# A helical minibinder against a Liberibacter DnaB-like protein

The target is a DNA helicase DnaB-like N-terminal domain-containing protein from Liberibacter, possibly a single domain of it: MKKIEKDFFIEFEQEILGYMLFGGDLKQISIFLKEKHFIDPIHQEMFKAILLAHDRFGKINPLIVKRIMSSDVVDSFESKTNISLSTYLANLLANTSSISTHGVNSARRVIN

The starting binder has 63 residues: MSVLERMERLASEAEDPELKRVARKMVNLASALFPGSGEPSEEFKNRLLSIFERFLREVAEDQ

Predicted structure:
């Protein structure tokens, strides 16, 4: 996959994960969408953690998701991007929520 | 025309095999979000469509 294609695919994945974090219909999503459909390892781990948070705790928020996510994948992500997982999750939520996003989104996350 | 139907049509119209393959993967991701009760907002669906249209335009121009 070319870099430009990957970048757009990653952006698409970010929108979907933000929607899931905000509390989209996860039961229906999990019927068709599987972790293997995501190309980014941090997104695959996040997808699994969101579904588990929903199944185990009946609620989804960044703290629960962060606790579930594998430290190996998280450490690799944080080392490569120099962005904390907490900041990344907050940015996904801010991007999805039109209520909170306009000023915050102009600060833009620098994720490579 | 629904957002998903528009995405499916745009993917089918792509001529380059690699572009079409990646476009179909993106449509497959989106399709998990749209069927059933509790559909996402039109704003969210339109944001996905916007990313998808930019993808098709910019990748086609890169070729």
């Amino acid at each position: 996959m070319k870099k430009i294609e990957k970048d757009f695919f990653i952006e698409f994945e970010q929108e979907i994960l933000g929607y899931m974090l905000f509390g989209g219909d996860l039961k229906q999503i999990s019927i068709f969408l599987k972790e293997k459909h995501f190309i980014d390892p941090i997104h695959q781990e996040m997808f699994k953690a969101i579904l588990l948070a929903h199944d185990r705790f009946g609620k989804i928020n960044p703290l629960i998701v962060k606790r579930i996510m594998s430290s190996d994948v998280v450490d690799s992500f944080e080392s490569k991007t120099n962005i904390s997982l907490s900041t990344y999750l907050a940015n996904l939520l801010a991007n999805t929520s039109s209520i909170s996003t306009h000023g915050v989104n102009s600060a833009r996350r620098v994720i490579n | 025309m629904s957002v998903l139907e528009r995405m499916e049509r745009l993917a089918s119209e792509a001529e380059d095999p690699e572009l079409k393959r990646v476009a179909r993967k993106m449509v497959n991701l989106a399709s998990a979000l749209f069927p059933g009760s509790g559909e996402p907002s039109e704003e969210f669906k339109n944001r996905l469509l916007s990313i998808f249209e930019r993808f098709l335009r910019e990748v086609a121009e890169d070729q």

The site is largely helical. Target Phe8, Phe9, Phe12, Ile16 and Tyr19 form a hydrophobic ridge, bordered by Glu5, Glu11 and Glu15, with Ile29, Phe32 and Leu33 in an adjoining patch. The binder lays helices 2 and 3 along the ridge, and helix 1 reaches in with Met7. All structures and effects described here are computed predictions, and none has been confirmed by experiment.

## The aromatic ridge and its acidic border

The first trial, L29W, replaces a helix 2 leucine that sits against target Phe9, Phe12, Ile16 and Leu33. The variant is predicted to fall far short of the running best, here the starting design. It has no reliable placement on the target, probably because an indole is too bulky for the space leucine occupies.

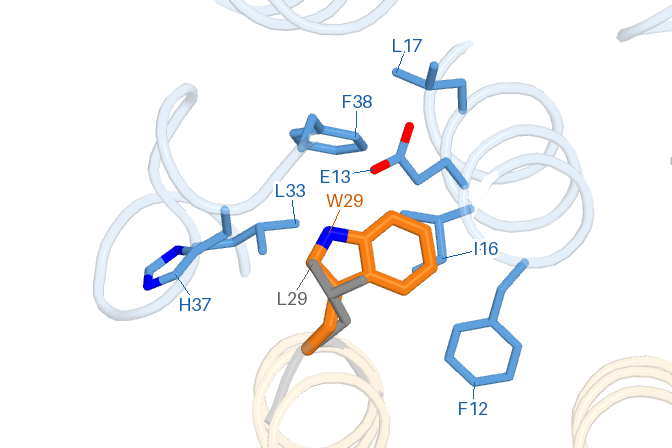
L29W laid onto the earlier design's pose near target Phe12, Ile16, Leu33 and His37, with the old side chain gray, the new one orange and target residues blue. In every panel, a dashed line is a polar contact in that particular model; the text counts only contacts that most of the models share.

R54N changes a helix 3 arginine that lies on target Phe8 and forms a salt bridge with Glu11. Predicted binding is diminished. Asn54 still touches Phe8, but the bridge is gone, and binder Arg47 loses target Thr96. A short, neutral amide is presumably a poorer partner for this acidic border.

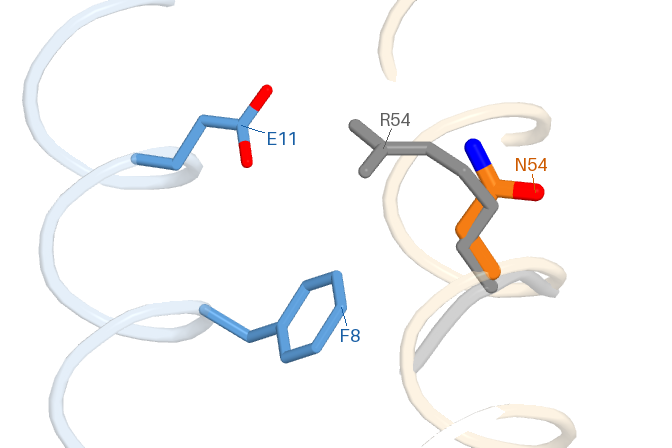
R54N beside target Phe8 and Glu11.

F55A removes the neighbouring binder ring, which rests against target Glu5 and Phe8. With this edit, the binder is expected to bind much less tightly. No dependable complex emerges, suggesting that this end of helix 3 relies on the nonpolar ring.

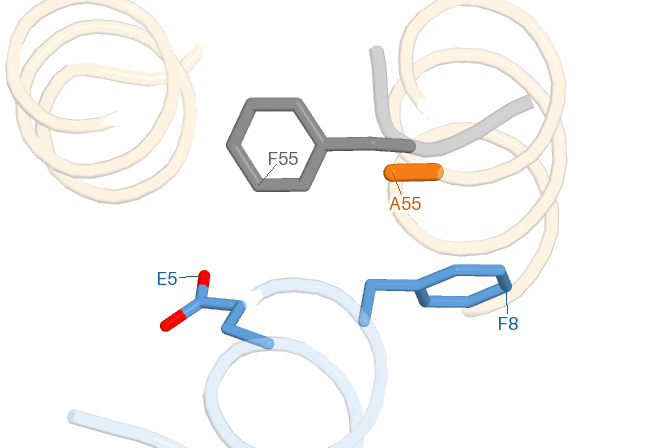
F55A with target Glu5 and Phe8.

L29S puts serine in place of the binder leucine that meets target Phe9, Phe12, Ile16 and Leu33. Computed affinity falls steeply relative to the running best. The binder's position becomes uncertain, and a small polar group likely leaves the hydrophobic pocket unfilled.

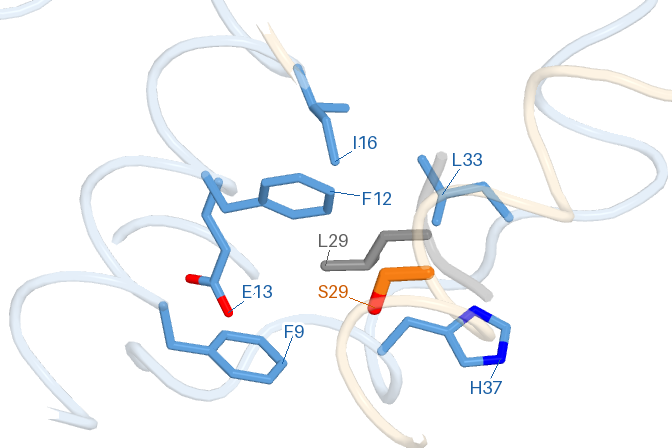
L29S among target Phe9, Phe12, Ile16 and Leu33.

## Helix 1 and the approach to helix 3

E43A trims a helix 3 glutamate that has no consistent target contact. As far as predicted binding goes, the edit is beneficial, and it joins the running best. Ala43 only grazes target Ile99, while binder Arg47 loses target Thr96. These contacts hardly explain the gain, though shedding negative charge near an acidic surface may help.

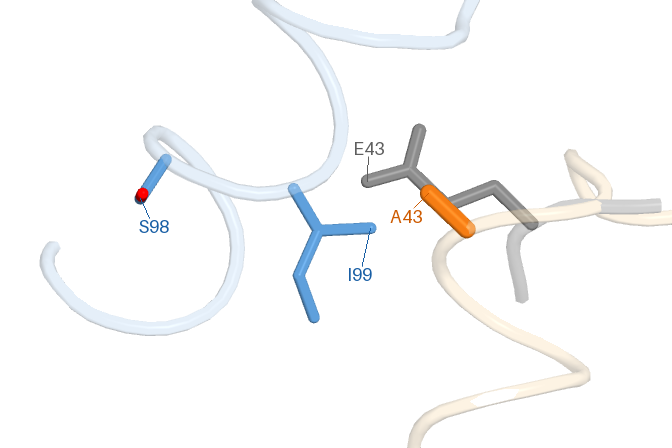
E43A near target Ser98 and Ile99.

M7L swaps the helix 1 methionine that reaches target Phe12 for leucine. The predicted verdict is a severely impaired binder, with no trustworthy placement. Both residues are hydrophobic, so shape is the likely issue: branched leucine may lack methionine's reach and flexibility.

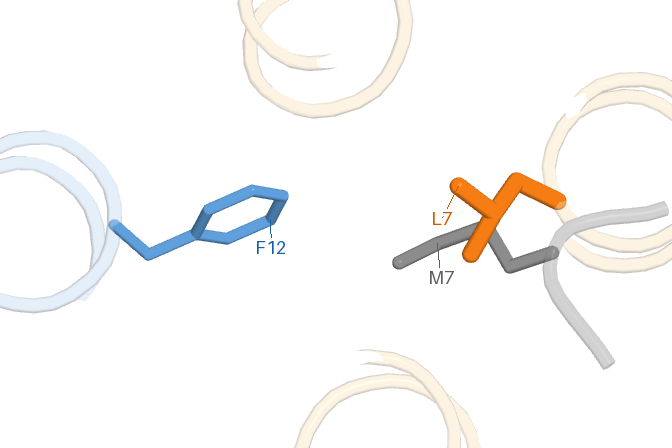
M7L next to target Phe12.

S41G alters a serine in the binder loop before helix 3, where it makes no lasting contact with the target. In the prediction, the variant underperforms the running best. Gly41 has no regular partner either, although binder Phe44 gains target Ile16. The contacts leave the loss unexplained; glycine may loosen the loop.

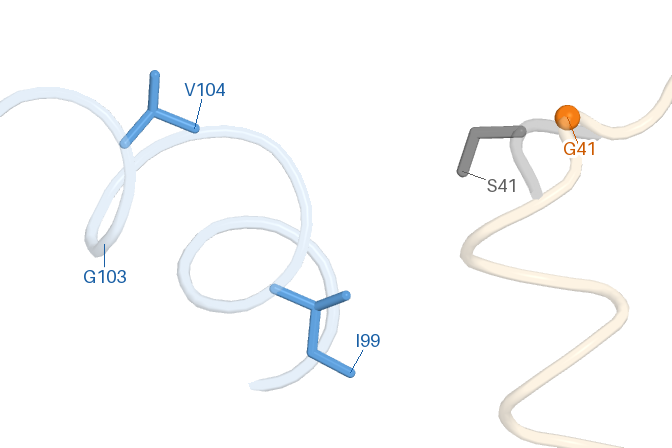
S41G with target Ile99, Gly103 and Val104.

## The hydrophobic faces of helices 2 and 3

L33A shortens binder Leu33, which in the running best touches target Ile16 and Ile29. Modelled binding is greatly diminished. Ala33 keeps only Ile16, and the binder shifts on the target. Leucine's length seems necessary to span the ridge and the adjoining patch.

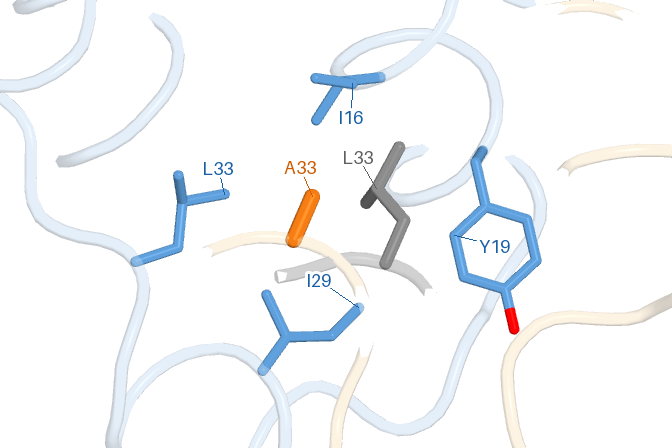
L33A facing target Ile16, Tyr19, Ile29 and Leu33.

M26F introduces a ring where binder Met26 lies against target Phe9 and Phe12. With it, the binder is predicted to bind more tightly, and the edit is carried forward alongside E43A. Phe26 keeps both partners and adds target Phe8, so a broad, nonpolar ring probably fills this aromatic cluster better. Elsewhere, binder Phe44 and Leu48 gain target Ile16, and binder Lys25 takes over from Val22 against target Met1. Binder Glu18 and Val59 lose their packing against target Glu5.

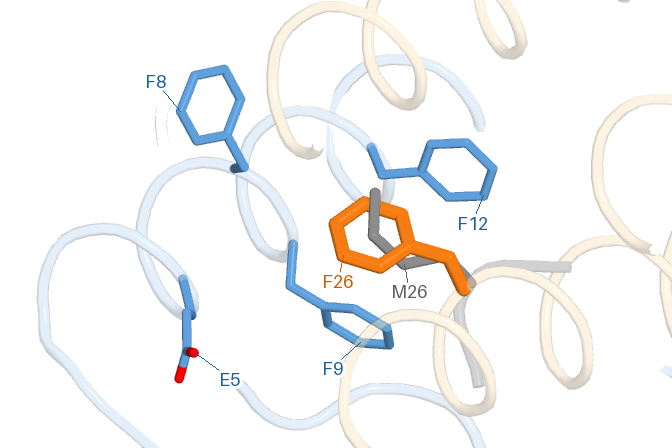
M26F among target Glu5, Phe8, Phe9 and Phe12.

F55Y adds a hydroxyl to the binder ring that meets target Glu5 and Phe8. For this variant, predicted affinity drops sharply. Tyr55 retains both contacts, while binder Lys25 loses target Phe9, which seems too little to explain the drop. The hydroxyl may be costly to accommodate in a partly buried spot.

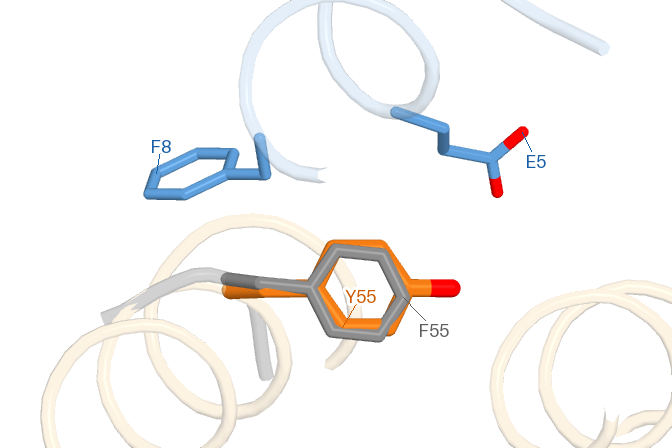
F55Y beside target Glu5 and Phe8.

I51Y enlarges binder Ile51, which nestles among target Glu11, Phe12 and Glu15. For modelled binding, the edit is strongly detrimental. The variant cannot be placed with confidence, plausibly because tyrosine is too long to fit between helix 3 and the target helix.

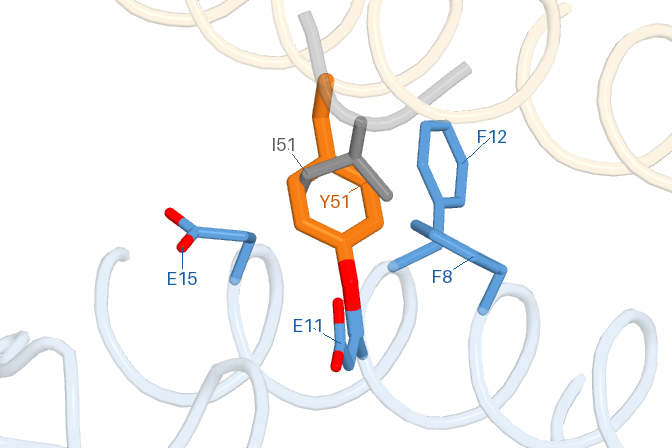
I51Y with target Phe8, Glu11, Phe12 and Glu15.

F26Y adds a hydroxyl to binder Phe26, now surrounded by target Phe8, Phe9 and Phe12. The computed verdict is a much poorer binder, so phenylalanine stays. Tyr26 touches the same rings and even forms hydrogen bonds to the backbone of Phe8 and Phe9. Those bonds may not repay the cost of stripping water from the hydroxyl, especially as helical backbone groups generally have partners already.

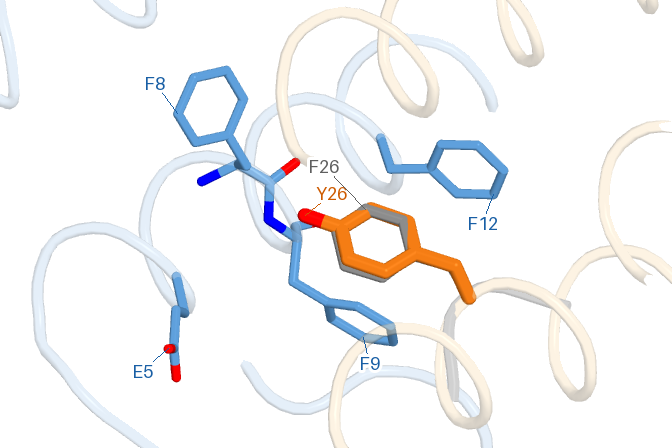
F26Y among target Glu5, Phe8, Phe9 and Phe12.

L29A cuts back binder Leu29, whose target neighbours are now Phe9, Phe12, Ile16 and His37. The variant is predicted to underperform the running best by a wide margin. No well-defined binding position remains, which suggests that being nonpolar is insufficient here without leucine's volume.

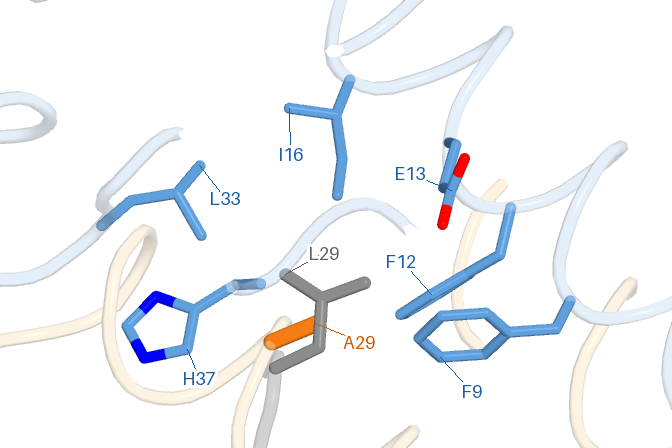
L29A near target Phe9, Phe12, Ile16 and His37.

L29N offers an amide to that same pocket of target Phe9, Phe12, Ile16 and His37. Predicted binding is again heavily diminished, and the complex is poorly defined. Asparagine is fairly close to leucine in shape, so polarity is the likely problem. Taken with tryptophan, serine and alanine, it points to a pocket that selects for both size and hydrophobicity.

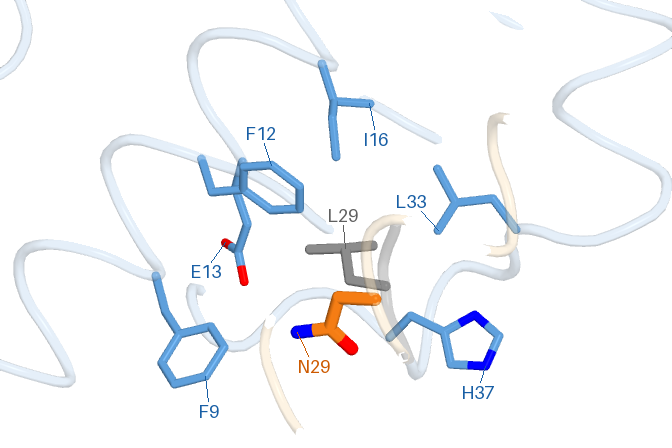
L29N facing target Phe9, Phe12, Ile16 and His37.

## The tip of helix 2 and its loop

S37A removes the hydroxyl from a binder loop serine that has a backbone hydrogen bond with target Gln28. The binder is now expected to bind more tightly, and S37A joins E43A+M26F in the running best. Ala37 gives up that bond and settles against target Ile29. A methyl group presumably suits this hydrophobic neighbour better than serine does.

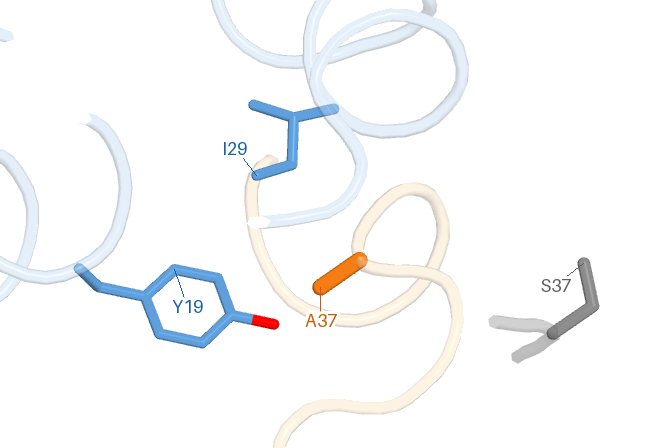
S37A near target Tyr19 and Ile29, with the old binder laid onto the new pose.

P35R replaces the proline at the tip of helix 2, which touches target Phe32. Predicted affinity rises relative to the running best, and the edit is kept. Arg35 still lies against Phe32, and binder Leu33 regains target Tyr19. Arginine can cover an aromatic ring with its long chain and flat, charged end, and losing proline may let the helix tip adjust. Either could contribute, but no new salt bridge appears.

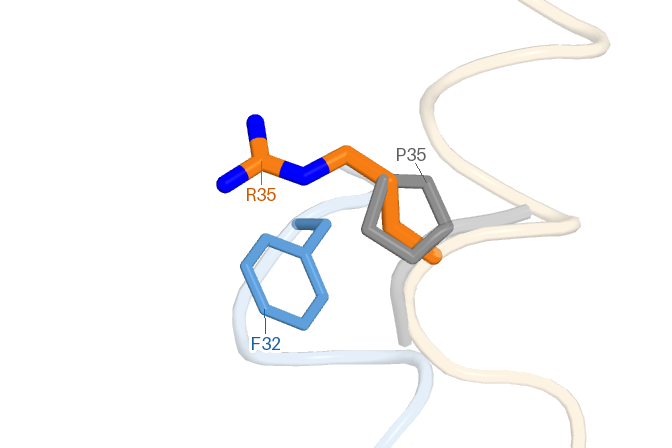
P35R beside target Phe32.

## The whole interface

The overall best design carries E43A+M26F+S37A+P35R. It is predicted to bind far better than the start, with a confidently modelled interface.

Its sequence is: MSVLERMERLASEAEDPELKRVARKFVNLASALFRGAGEPSEAFKNRLLSIFERFLREVAEDQ

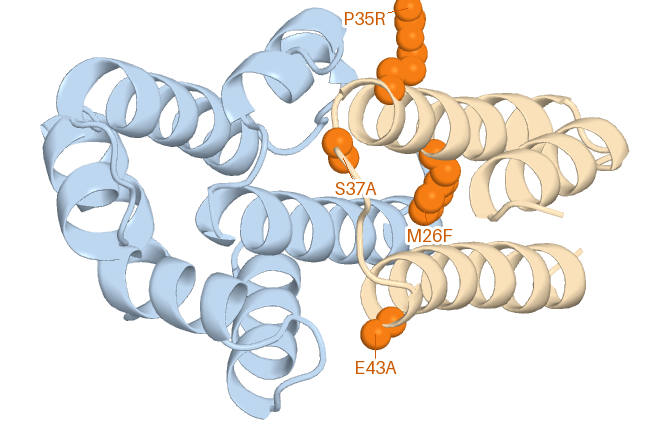
The final complex, with the target pale blue, the binder pale orange and the side chains that differ from the start as orange spheres.

The predictions favor a closely fitted, nonpolar surface over the target's ridge. On the binder, that means phenylalanine at 26 among target Phe8, Phe9 and Phe12, and leucines at 29 and 33 around target Ile16. It also means methionine at 7 and compact isoleucine at 51 against target Phe12, with phenylalanine at 55 against Phe8. Binder Phe44 and Leu48 extend this surface, though neither is tested by an edit.

Around the rim, the predictions favor binder Arg54 paired with target Glu11, next to the untested salt bridge from binder Arg47 to target Glu15. They also prefer arginine at 35 by target Phe32, alanine at 37 by target Ile29, and alanine over glutamate at 43.

They argue against shrinking binder positions 29, 33 or 55, putting large rings at 29 or 51, or making 29 polar. Leucine at 7 and glycine at 41 are disfavored too. So is tyrosine at either 26 or 55, even where its hydroxyl finds hydrogen bonds.